Minibinder design against an Erysipelotrichaceae single-stranded DNA-binding protein

Target sequence: MINYMMLEGRLINDPQPIKLEKNLKLQFQLEFNYFGNKTGVINCSVWNEKAKELTYLEKGMKIVAAGSLVPLEWDNKKTGLKSHGHEFRITDARKID

Starting minibinder: HLEDFLAGNISDAEIVAFYESFFDSLAERLARSAADLEEARRLAAEKLREGERRLEEARAREGEISDQEKNEIMGSVFLDYKAPLRRMLRRRHQ

All structures here are predictions, and every effect on binding is a computed judgement of the modelled interface, not a measurement.

Step 1. With L2→F and S25→A together, the binder is predicted to bind better than the starting design, which the model cannot place reliably on the target. In the pose that now emerges, A25 in the binder's first helix rests against target K52, while F2, in the opening loop, makes no lasting contact. Alanine favors a helix more than serine does and suits the nonpolar stem of a lysine, but the two replacements share the credit. Both are kept, and this design becomes the reference.

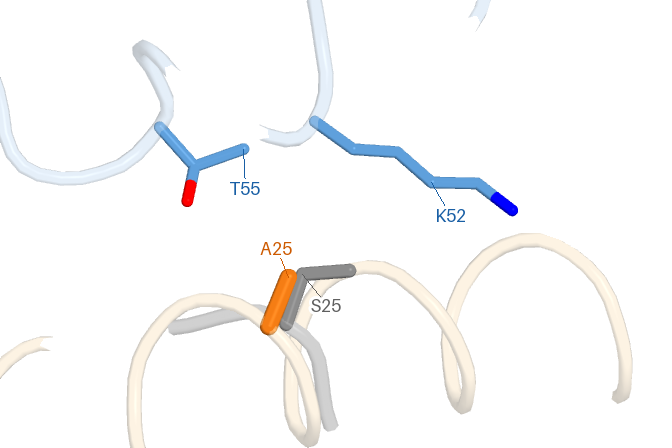
Binder S25→A beside target K52 and T55, with the old side chain in gray, the new one in orange and target residues in blue. Throughout, dashed lines are the polar contacts of just the one model drawn; the text goes by what most predictions agree on, which may be fewer bonds.

Step 2. I10→L is predicted to weaken binding. In the reference, I10 reaches from a binder loop to target K19, L20 and E21; with leucine there, the complex no longer has a dependable pose. The two side chains are equally large and similarly hydrophobic, so shape is the likely cause: isoleucine branches right next to the backbone, and leucine one carbon further out. I10 stays.

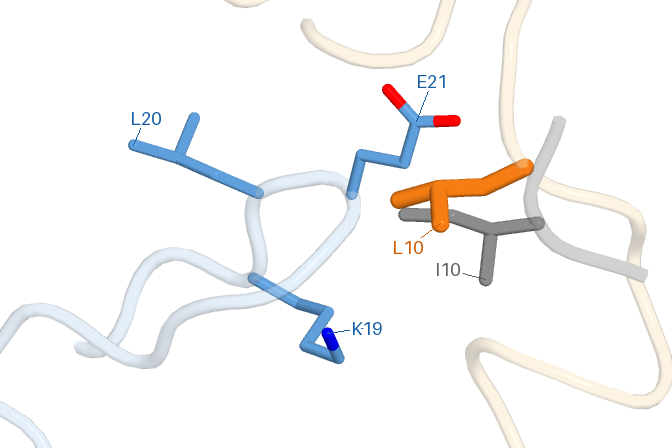
Binder I10→L with target K19, L20 and E21.

Step 3. Computed binding goes down when F18→Y is combined with K82→R. Binder F18, in helix 1, lies against target P17, I18, K19 and L24, and tyrosine retains only K19 and L24. In helix 3, arginine makes the same hydrogen bonds as lysine did, to the backbone of target T55 and L57. The visible change is thus at position 18, where the added hydroxyl may be awkward to fit, although this step cannot separate the two replacements. Neither is kept.

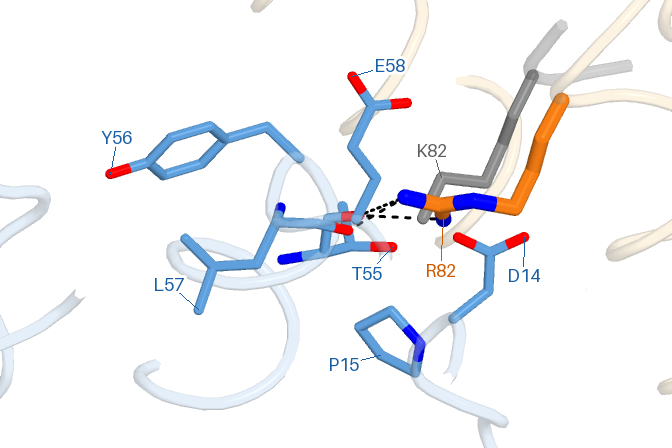
Binder K82→R with target D14, P15, T55, Y56, L57 and E58.

Step 4. P84→A gives a design that is superior by the score. Neither residue at this position in helix 3 has a steady contact with the target, but two new contacts appear nearby: binder F78 meets target T55, and binder K82 meets target Y56. Proline lacks a backbone NH and disrupts helices, so alanine probably lets this helix present its binding face more evenly. A84 joins the reference.

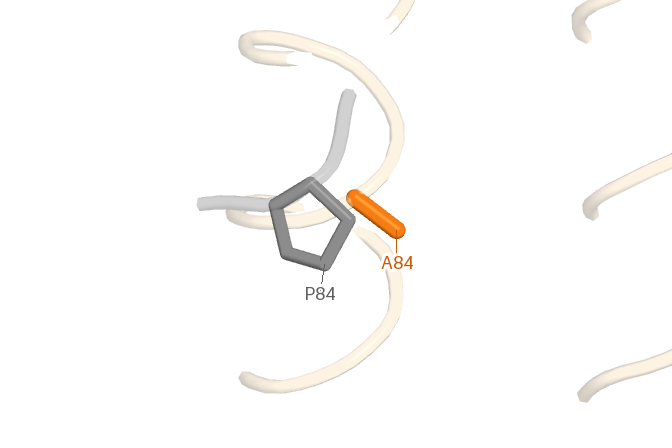
Binder P84→A, with no target residue near enough to be drawn.

Step 5. After Y19→F, the binder is predicted to bind more tightly. Binder Y19, in helix 1, both leans on target P17 and forms a hydrogen bond to its backbone. Phenylalanine gives up the bond and keeps the ring contact. A partly buried hydroxyl has to shed water, and this one may not repay that cost, leaving a plain aromatic ring as the better partner for the proline. F19 is carried forward.

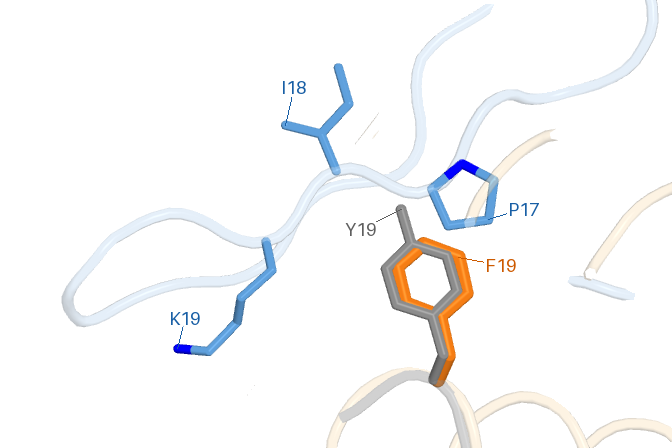
Binder Y19→F with target P17, I18 and K19.

Step 6. F18→S is predicted to strengthen binding by a large margin. The binder's phenylalanine touches target P17, I18, K19 and L24, whereas serine touches only K19. The lost contacts do not themselves explain the gain. One reading is that a bulky ring here crowds the target strand and keeps the rest of helix 1 from settling, which would also fit the poorer result with tyrosine in step 3. The reference now includes S18.

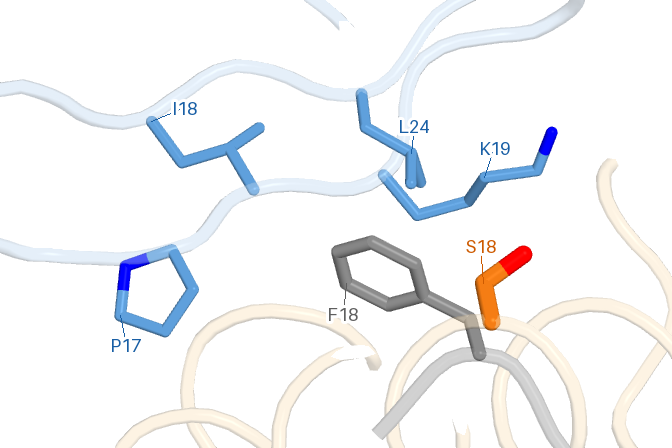
Binder F18→S with target P17, I18, K19 and L24.

Step 7. The I15→E variant is inferior by the score. Binder I15, in helix 1, sits against target K19, and glutamate only grazes that lysine, forming no salt bridge despite its opposite charge. Binder F19 picks up target I18 and K19, but binder I10 loses all its contacts with target K19, L20 and E21. Isoleucine seems to serve both by covering the lysine's hydrocarbon stem and by supporting the neighboring loop, and it is retained.

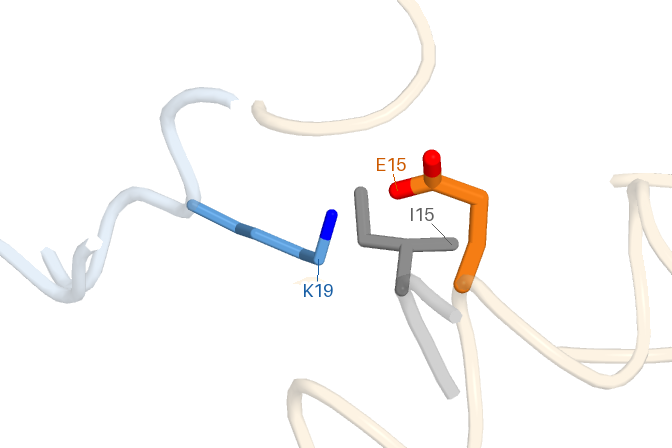
Binder I15→E with target K19.

Step 8. With F22→W, the design is predicted to bind more weakly. Binder F22, in helix 1, nestles among target P17, L24, A51, K52 and T55. Tryptophan keeps all of these and also reaches target K25 and L26, yet binder N71 in helix 3 loses its packing against target K19. The larger ring may wedge the partners apart elsewhere, so that a wider local footprint makes a poorer overall fit. The reference keeps F22.

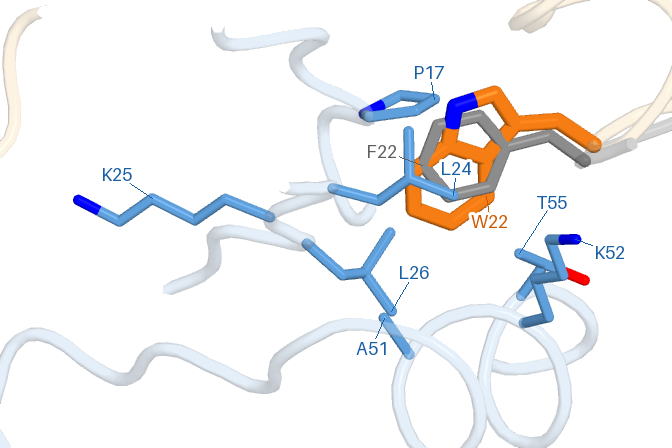
Binder F22→W with target P17, L24, K25, L26, A51, K52 and T55.

Step 9. K82→R, this time alone, leaves computed binding about the same. The binder's lysine bonds to the backbone of target T55 and L57 and lies along Y56. Arginine keeps the L57 bond and exchanges the rest for a salt bridge with target D14 and contact with E58. Either long, positive side chain appears to suit this spot. That points to F18→Y as the liability in step 3, though the reference has changed since then. K82 remains.

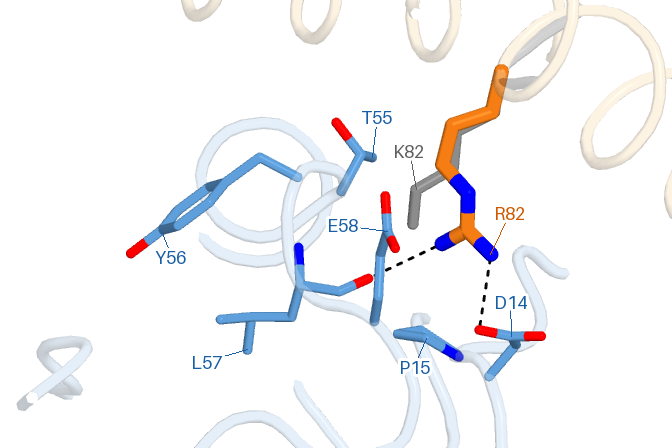
Binder K82→R with target D14, P15, T55, Y56, L57 and E58.

Step 10. I10→V makes no real difference to predicted binding. Valine in the binder loop still meets target K19 and L20 but falls short of E21, so that last contact looks dispensable. Like isoleucine, and unlike the leucine of step 2, valine branches next to the backbone, which supports the idea that shape matters more than reach here. The reference is unchanged.

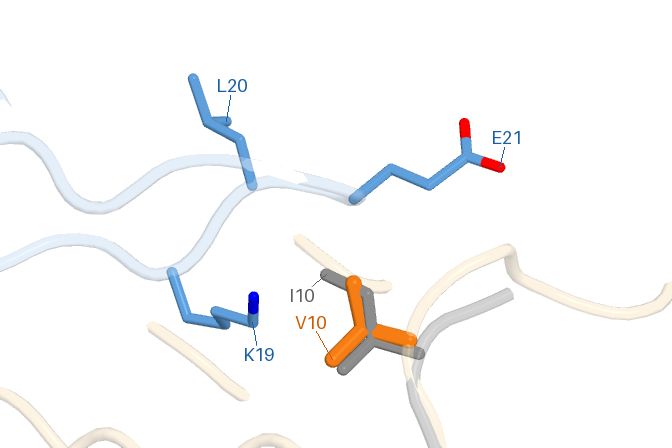
Binder I10→V with target K19, L20 and E21.

Step 11. The pair F19→P and F78→M is predicted to bind far worse. In the reference, binder F19 and F78 approach target P17 from helices 1 and 3, with F78 also touching target T55; the variant cannot be placed with any confidence. Proline removes one ring and probably distorts helix 1, while methionine exchanges the other for a flexible chain. Either could be responsible, and both are discarded.

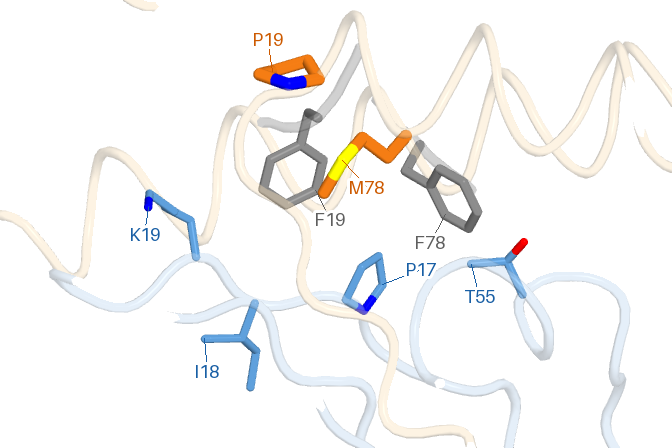
Binder F19→P and F78→M laid onto the earlier design's pose, with target P17, I18, K19 and T55.

Step 12. A25→V scores about level with the reference. Valine in helix 1 rests on target K52 just as alanine does and finds no further partner. There seems to be room for a somewhat larger nonpolar group beside this lysine, but no reward for supplying it. A25 stays.

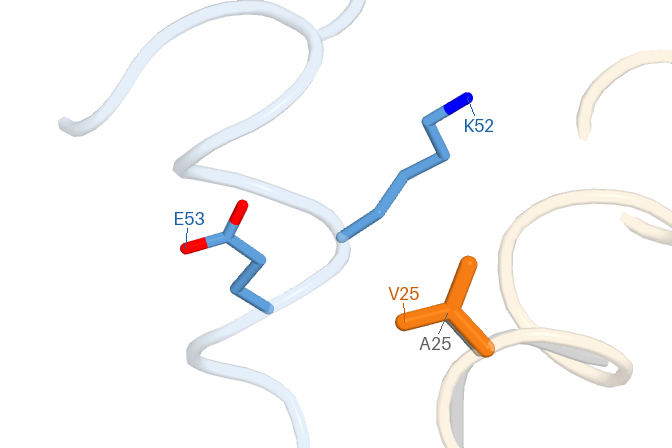
Binder A25→V with target K52 and E53.

Step 13. Predicted binding holds steady with E3→Q. Binder E3, in the opening loop, forms a salt bridge with target K77, and neutral glutamine has no persistent contact at all. An ion pair between two loops is likely to be mobile and exposed to water, which may be why it is so easily spared. The reference retains E3.

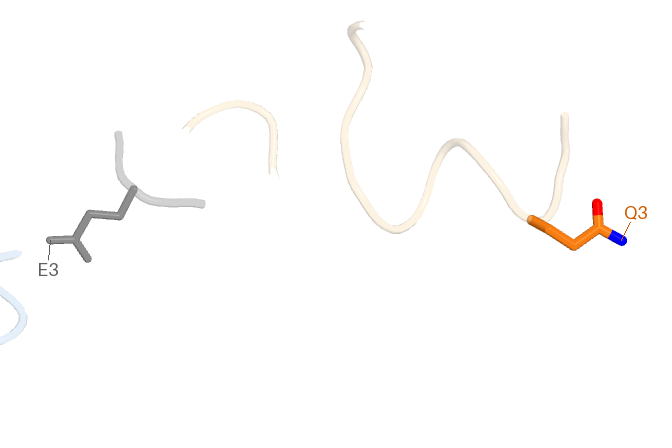
Binder E3→Q with the old binder laid onto the new pose and no target residue close enough to be drawn.

Step 14. L79→M has little effect on computed binding. Binder L79, in helix 3, only brushes target D14 and P15, while methionine makes firmer contact with D14. A nonpolar chain beside a charged aspartate presumably has little to gain from getting closer. The replacement is not adopted.

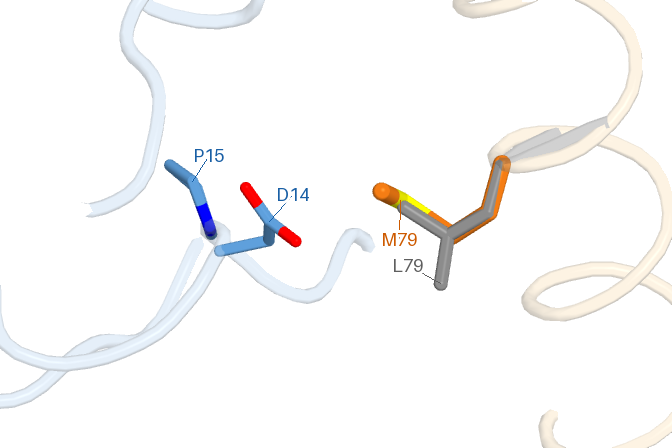
Binder L79→M with target D14 and P15.

Step 15. With L79→N, the score again stays roughly where it was. The binder's faint contact with target D14 and P15 shrinks to a faint contact with P15 alone. Leucine, methionine and the smaller, polar asparagine all perform alike, suggesting that position 79 lies on the rim and contributes little. L79 is left in place.

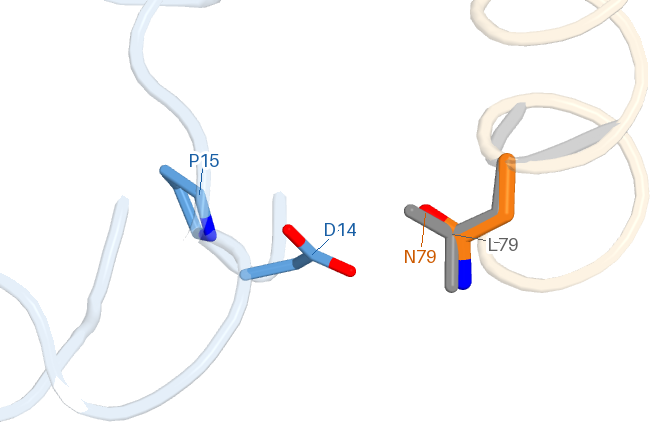
Binder L79→N with target D14 and P15.

Step 16. Computed binding goes down sharply with F19→V and K82→P, and no reliable pose remains. In the reference, binder F19 covers target P17, while binder K82 bonds to the backbone of target T55 and L57 and touches Y56. Valine offers much less surface than the ring; proline cannot make lysine's hydrogen bonds and probably bends helix 3. The loss cannot be assigned to one or the other, and neither is carried forward.

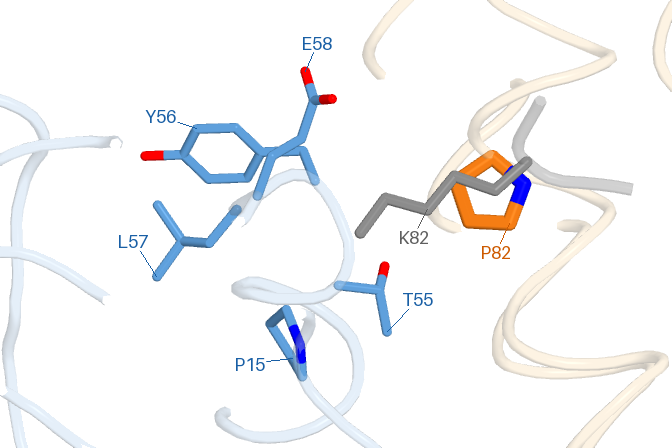
Binder K82→P laid onto the earlier design's pose, with target P15, T55, Y56, L57 and E58.

Step 17. Together, S18→M and N71→L are predicted to weaken binding greatly. Binder S18 touches target K19, and binder N71, in helix 3, lies against target I18 and K19 and forms a hydrogen bond to the K19 backbone. After the replacements, the model finds no trustworthy arrangement of the complex. Leucine's side chain cannot make that bond, and methionine returns bulk to a position where serine outscored phenylalanine. Both explanations are plausible, and the pair is dropped.

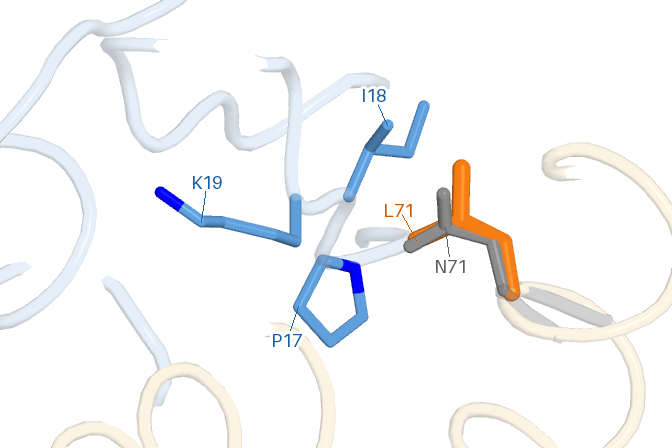
Binder N71→L laid onto the earlier design's pose, with target P17, I18 and K19.

The best design overall is the reference from step 6, carrying L2→F, F18→S, Y19→F, S25→A and P84→A. It is predicted to bind far better than the starting design, and its modelled interface is a confident one.

Final minibinder: HFEDFLAGNISDAEIVASFESFFDALAERLARSAADLEEARRLAAEKLREGERRLEEARAREGEISDQEKNEIMGSVFLDYKAALRRMLRRRHQ

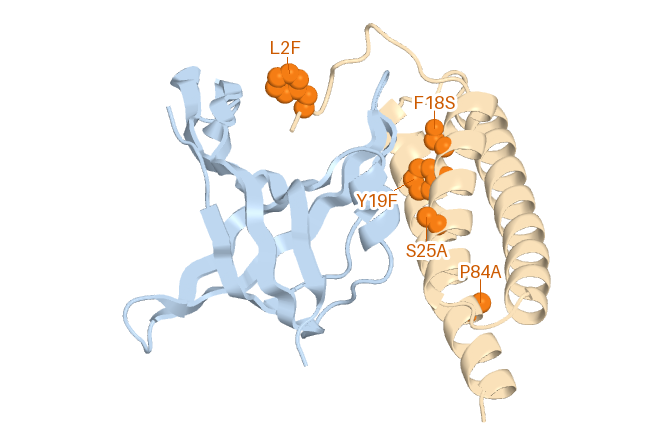
The whole final complex, with the target in pale blue, the binder in pale orange and the side chains that differ from the start as orange spheres.

For this target, the predictions favor a closely fitted, largely nonpolar center. Binder F19, F22 and F78 surround target P17, with F22 also reaching target L24, A51, K52 and T55. Phenylalanine is preferred over tyrosine at binder position 19 and over tryptophan at 22. Around target K19, they favor isoleucine or valine at binder position 10, a hydrophobic side chain at 15 and a small one at 18. A small nonpolar residue at binder position 25 suits target K52.

The polar anchors in the model come mainly from helix 3. Binder N71 bonds to the target K19 backbone, and a lysine or arginine at 82 bonds to the backbone around target L57. Binder R86 bonds to the target Y56 backbone and pairs with E58, while binder L26 and R29 flank Y56. Of these, only position 82 is tested alone, and F78 is likewise changed only in a pair. Binder positions 3 and 79 look tolerant.

The predictions argue against proline within the contacting helices, leucine at binder position 10, glutamate at 15 and extra bulk at 18 or 22, even where a larger side chain touches more of the target.